User: How can a small helical binder grip a surface that mixes acidic and basic side chains with aromatic rings and exposed backbone? My target is a bacterial cysteine-rich CPCC domain-containing protein.

Target: MNEPHPCPCCGYLQFSEPPGSYDICPICFWEDDGLQLEFATTLEGGANHITLLEAQRNYRRFGACVESMRASVRAATSDDARDPTWRPIDPEQDSFADWDEDARERAPAGADRYYWRPTFWRRAR

Starting binder: SFFDEIEKMFEEAVNSEDRKKSLFEFLDILKKEQKKAAEEPKTPESRAISKFLHKMFEKSRNLL

Backbone model:
């Protein structure tokens, strides 16, 4: 496994593939549904029944993306690598596509799909 | 089956004379089906439908 990828819900480098692996993060229980990362504030029906925004709030509150999975996750430790730039969604600053509008636009090939990075494809200048 | 019907629609769109238009129409169908699935009780079956629809949406959009 070459480069681990961050879970967008908790920031820990738990995925072996870019967004869309459908792997389940062992730390927060978020399933890697790439559309839910792209439409992070509006898409609540997918591999996860809630939006990424809500999942991040839940993780902060009780340590898992959904309360029913609190007993199924493991707490992060100092041995767990985290993307050092990761942060939760800031709804006032971060730009996401809206699932309820035209969802046909997609990131250009090779574009950065992680909203928290300065290279994110939708980052305003 | 529902999955087979969706895959058949995908193949018809990919093989259409106006492929881009047909794929856009198929994406609209997938969004409508996703909203229906999201309104169902959260069961293993409804979750499998939602994941399948997302995978088909990504697959179809990547062909545009």
């Amino acid at each position: 496994m070459n480069e681990p990828h961050p879970c967008p819900c908790c920031g820990y480098l738990q995925f072996s593939e870019p967004p869309g692996s459908y792997d389940i993060c062992p730390i927060c229980f978020w399933e890697d549904d790439g559309l839910q990362l792209e439409f992070a504030t509006t898409l609540e029906g997918g591999a996860n029944h809630i939006t990424l925004l809500e999942a991040q709030r839940n993780y902060r509150r009780f340590g898992a993306c959904v309360e029913s999975m609190r007993a199924s996750v493991r707490a992060a430790t100092s041995d767990d690598a985290r993307d050092p730039t990761w942060r939760p969604i800031d709804p006032e600053q971060d730009s996401f596509a809206d699932w309820d509008e035209d969802a046909r636009e997609r990131a250009p090939a090779g574009a950065d799909r992680y909203y928290w990075r300065p290279t994110f494809w939708r980052r305003a200048r | 089956s529902f999955f087979d019907e969706i895959e058949k629609m995908f193949e018809e769109a990919v093989n259409s004379e106006d492929r881009k238009k047909s794929l856009f129409e198929f994406l609209d169908i997938l969004k409508k089906e996703q909203k229906k699935a999201a309104e169902e009780p959260k069961t293993p079956e409804s979750r499998a439908i939602s994941k399948f629809l997302h995978k088909m949406f990504e697959k179809s959009r990547n062909l545009l």

Reply: It has to complement those charges, cover greasy patches and replace the hydrogen bonds lost when water leaves. All structures here are computed, and every verdict on binding is a prediction from a modeled interface score, not a measurement.

User: What does Lys55Val/Phe57Trp/Arg61Val do to the starting binder?

Reply: It is predicted to diminish binding sharply, leaving no reliable pose. Originally, Lys55 rests on target Tyr22, Phe57 on target Leu35, Trp99 and Ala103, and Arg61 forms a salt bridge with target Glu38. Valines lack that reach and charge, and tryptophan may crowd the pocket, but no single swap can be blamed.

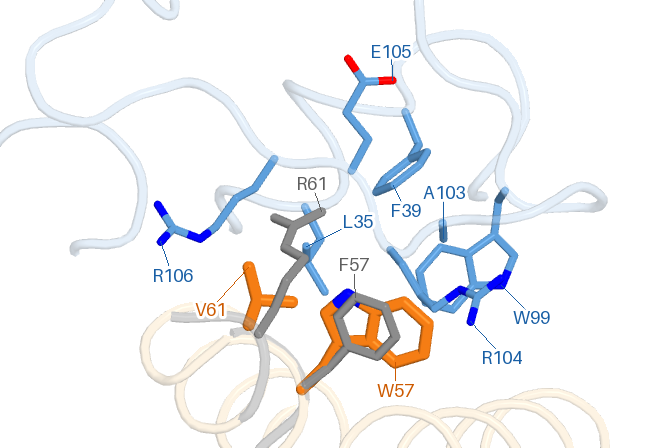
Arg61Val and Phe57Trp overlaid on the earlier pose near target Leu35, Trp99 and Arg106, with old side chains gray, new ones orange and target residues blue. Throughout, dashed lines are the polar contacts of just the one model drawn; the text follows the consensus of the predictions, so the two can differ.

User: And Gln34Thr?

Reply: The score is essentially unchanged. Threonine keeps glutamine's packing against target Trp99 but drops the hydrogen bond, while binder Asp28 gains a salt bridge to target Arg104. The starting binder remains the working design.

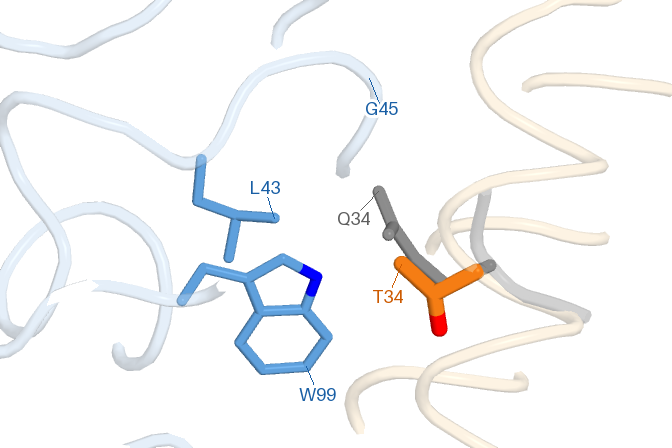
Gln34Thr beside target Leu43, Gly45 and Trp99.

User: How about Gln34Met/Arg47Pro/Arg61Lys?

Reply: This candidate is far inferior by the score and has no dependable placement. Proline cannot reproduce Arg47's salt bridge to target Glu31 and may distort the helix. Lysine keeps Arg61's charge but has fewer hydrogen-bond donors, and methionine lacks Gln34's amide. Their separate effects are unresolved.

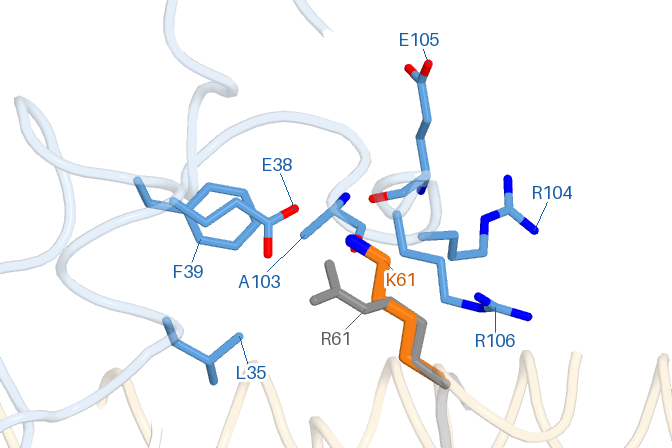
Arg61Lys overlaid on the earlier pose near target Glu38 and Arg106.

User: What about Lys51Met alone?

Reply: The calculation strongly disfavors it, finding no convincing pose. Lys51 lies against target Tyr22 and Ala47 and pairs with target Glu31. Methionine is similarly long but neutral, which suggests the charge matters.

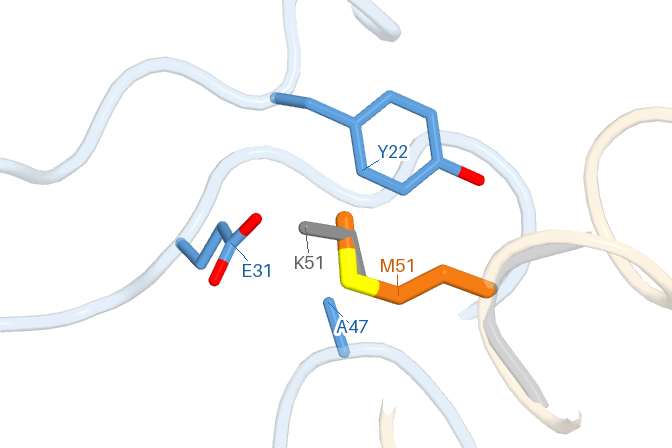
Lys51Met overlaid on the earlier pose near target Tyr22, Glu31 and Ala47.

User: How does Gln34Arg fare?

Reply: It is predicted to diminish binding greatly, and the placement becomes uncertain. Glutamine nestles against target Trp99. Since threonine is tolerated, a lost hydrogen bond seems insufficient explanation; arginine's bulk or charge may fit badly.

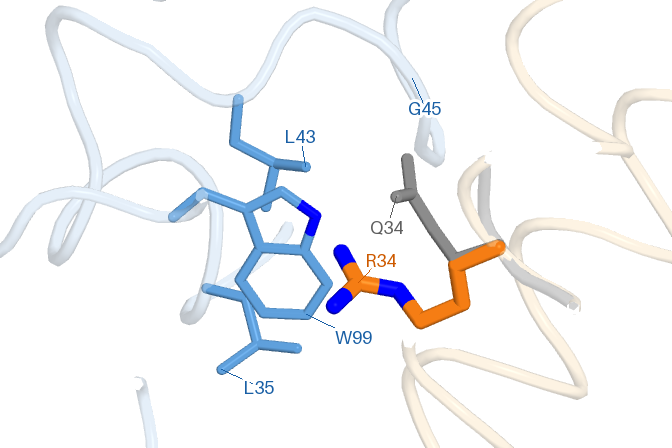
Gln34Arg overlaid on the earlier pose near target Leu35 and Trp99.

User: And Lys31Tyr/Lys42Glu/Arg61Met?

Reply: By the score it is much inferior, with no trustworthy pose. The swaps replace Lys31, which hydrogen-bonds to target backbone at Trp99 and Glu101, Lys42, which touches target His49, and Arg61. Stripping positive charge from a binder facing an acidic surface plausibly hurts, though the contributions cannot be separated.

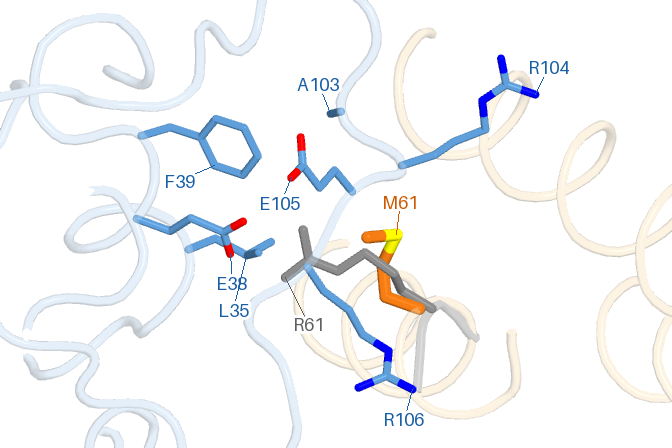
Arg61Met overlaid on the earlier pose near target Glu38 and Arg106.

User: What happens with just Arg61Gly?

Reply: It is heavily disfavored by the calculation, and no pose is secure. Arginine pairs with target Glu38, hydrogen-bonds to target backbone at Ala103 and Glu105, and leans on target Arg104 and Arg106. Glycine removes that whole side chain and may loosen the helix, so Arg61 looks like an anchor.

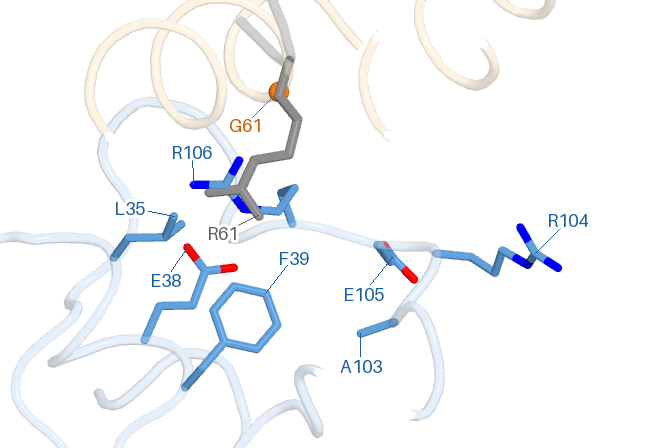
Arg61Gly near target Glu38, Ala103 and Arg106.

User: And Ser50Gly?

Reply: This swap is predicted to boost binding and enters the working design. Serine presses against target Gly46, whereas glycine only grazes target Gly45 and Gly46. Removing the side chain may let the helix settle closer to this loop.

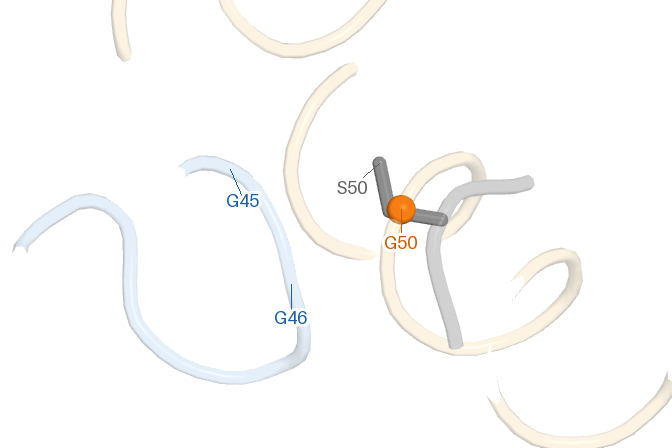
Ser50Gly facing target Gly45 and Gly46.

User: What does Gln34Met do on that background?

Reply: The calculation is roughly indifferent, so glutamine stays. Methionine retains the packing on target Trp99 but loses hydrogen bonds to it and to target backbone at Glu44 and Gly45. Binder Lys35's salt bridge to target Asp100 also disappears. Greasy contact may compensate.

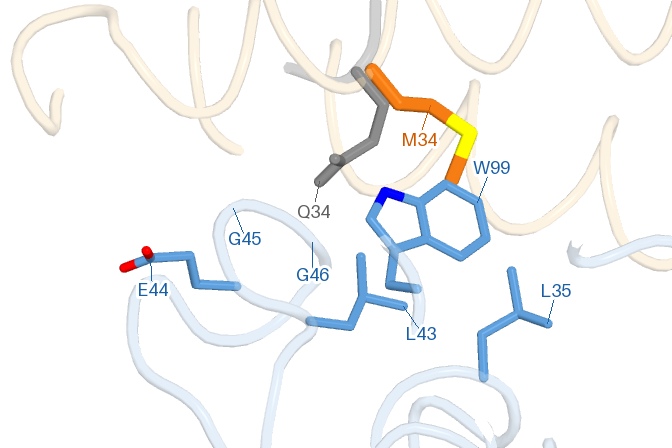
Gln34Met near target Glu44, Gly45 and Trp99.

User: How about Lys31Pro?

Reply: It is inferior by the score. Proline still touches target Trp99 but cannot donate lysine's hydrogen bonds to target backbone at Trp99 and Glu101. It may also strain the helix.

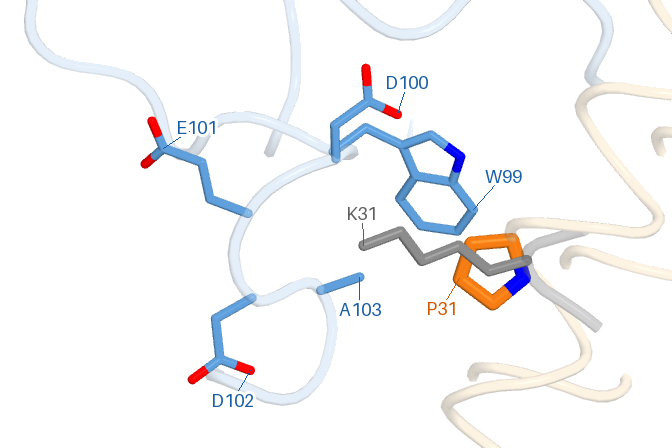
Lys31Pro beside target Trp99 and Glu101.

User: And Lys51Val?

Reply: Predicted binding diminishes steeply, with no credible pose. Valine is too short to match lysine's reach across target Tyr22 and Ala47 and, like methionine, cannot form the salt bridge to target Glu31. Both results point to charge.

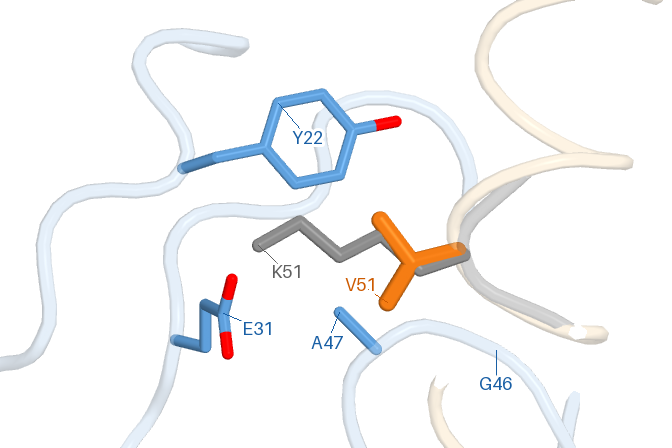
Lys51Val overlaid on the earlier pose near target Tyr22, Glu31 and Ala47.

User: What of Lys42Ile?

Reply: The calculation disfavors it. Both side chains touch target His49 from the binder's loop, so the contacts do not explain the drop. Lysine's charge or flexibility might help.

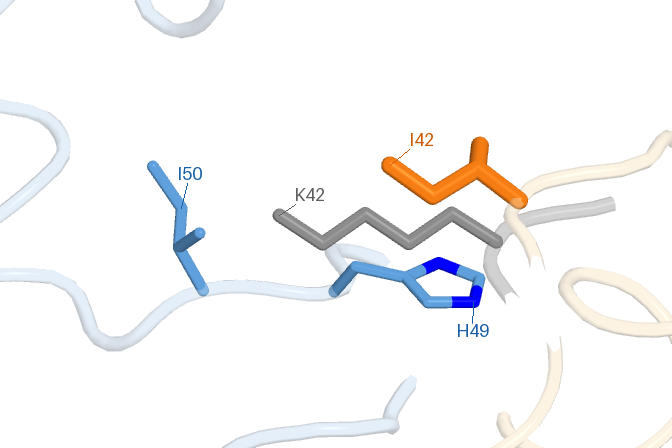
Lys42Ile beside target His49 and Ile50.

User: And Phe24Leu?

Reply: This candidate is superior by the score and becomes the working design. Leucine, like phenylalanine, rests against target Arg104, perhaps fitting more easily. Elsewhere, binder Glu58 gains a hydrogen bond to target Tyr22 but also approaches the like-charged target Asp33, so the cause is unclear.

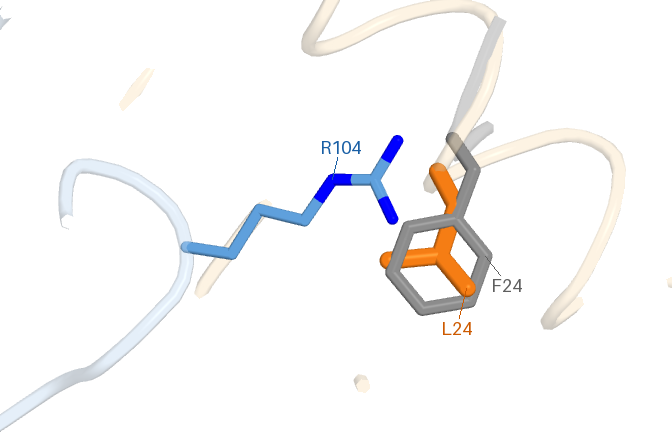
Phe24Leu against target Arg104.

User: What does Glu58Ser/Arg61Gln/Asn62Met do?

Reply: It is predicted to diminish binding severely, without a reliable pose. Serine is unlikely to match Glu58's reach to target Tyr22 and Leu35, and glutamine cannot replace Arg61's salt bridge to target Glu38. Asn62 only brushes target Arg106. Losing Arg61 is a plausible culprit, though not isolated here.

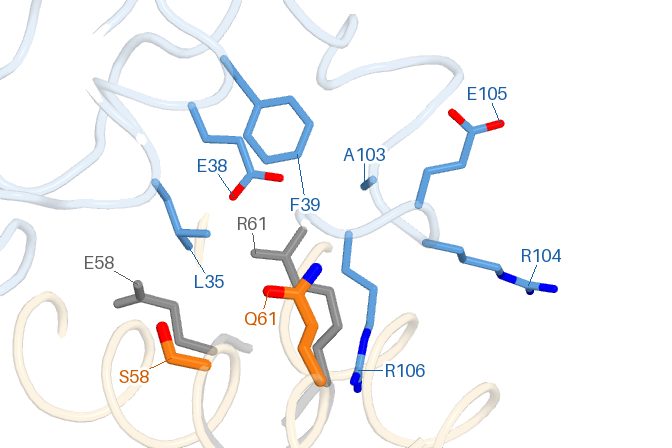
Arg61Gln and Glu58Ser near target Leu35, Glu38 and Arg106.

User: And Lys20Glu/Lys31His/Phe57Tyr?

Reply: The calculation favors it, and all three swaps join the working design. Tyrosine keeps phenylalanine's packing on target Leu35 and Trp99 and adds a hydrogen bond to target Ala103's backbone. Histidine preserves lysine's packing on target Trp99 and Ala103 and its bond to the Trp99 backbone, but loses the one to target Asp100. Binder position 20 makes no lasting contact either way, and binder Arg61 gives up contacts with target Arg104 and Glu105. Tyrosine's hydroxyl is an attractive explanation, but the credit belongs to the set.

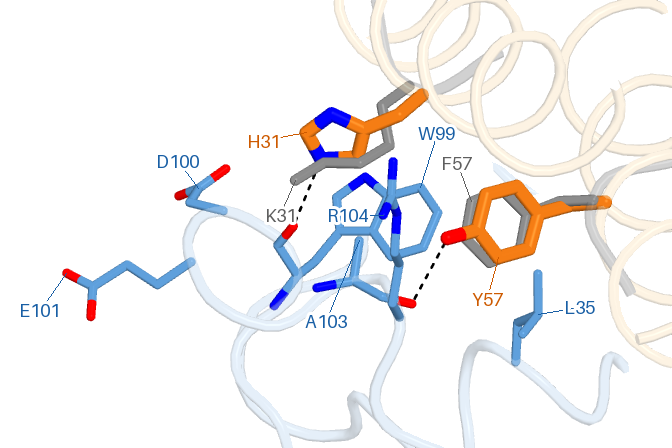
Lys31His and Phe57Tyr near target Leu35, Trp99 and Ala103.

User: How about Ala38Leu?

Reply: Predicted binding holds about level, so alanine stays. Either side chain touches target Glu44. With leucine, binder Gln34 loses its bond to target Gly45's backbone and binder Lys51 its packing on target Glu31, perhaps offsetting any benefit of added bulk.

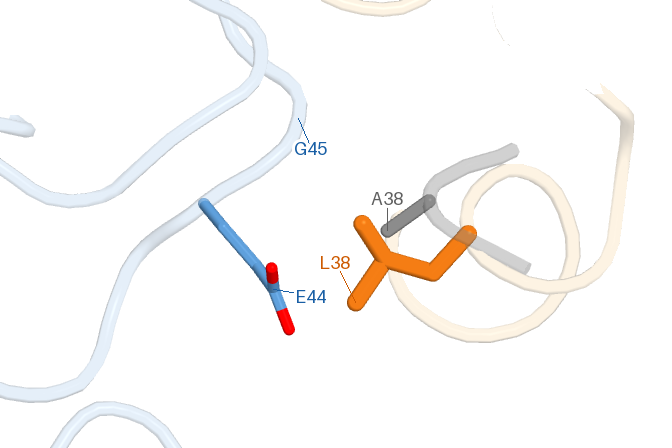
Ala38Leu beside target Glu44 and Gly45.

User: Which design is best overall?

Reply: The one carrying Lys20Glu/Phe24Leu/Lys31His/Ser50Gly/Phe57Tyr. It is far superior to the start by the score, with a confidently modeled interface.

Final binder: SFFDEIEKMFEEAVNSEDREKSLLEFLDILHKEQKKAAEEPKTPESRAIGKFLHKMYEKSRNLL

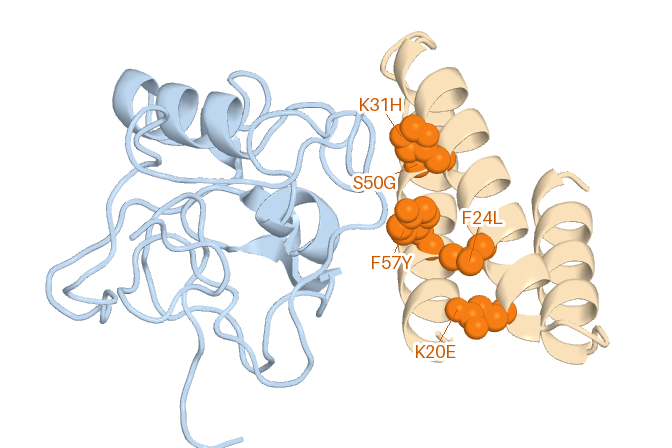
The whole final complex, with the target pale blue, the binder pale orange and side chains that differ from the start as orange spheres.

User: What does this target want from a binder?

Reply: The predictions favor long, positive side chains on the binder's third helix: Lys51 facing target Glu31 and Arg61 facing target Glu38. Binder Arg47 also pairs with target Glu31, and binder His54 hydrogen-bonds to target Asp33, though neither is tested alone.

Around target Trp99, the best model uses rings that can both pack and hydrogen-bond, binder His31 and Tyr57, while binder position 34 accepts neutral glutamine, threonine or methionine. The calculation prefers glycine at binder position 50 against the target's glycine loop, leucine at 24 against target Arg104, and lysine at 42 beside target His49. It argues against neutralizing binder position 51, replacing Arg61, or placing arginine at 34 or proline at 31.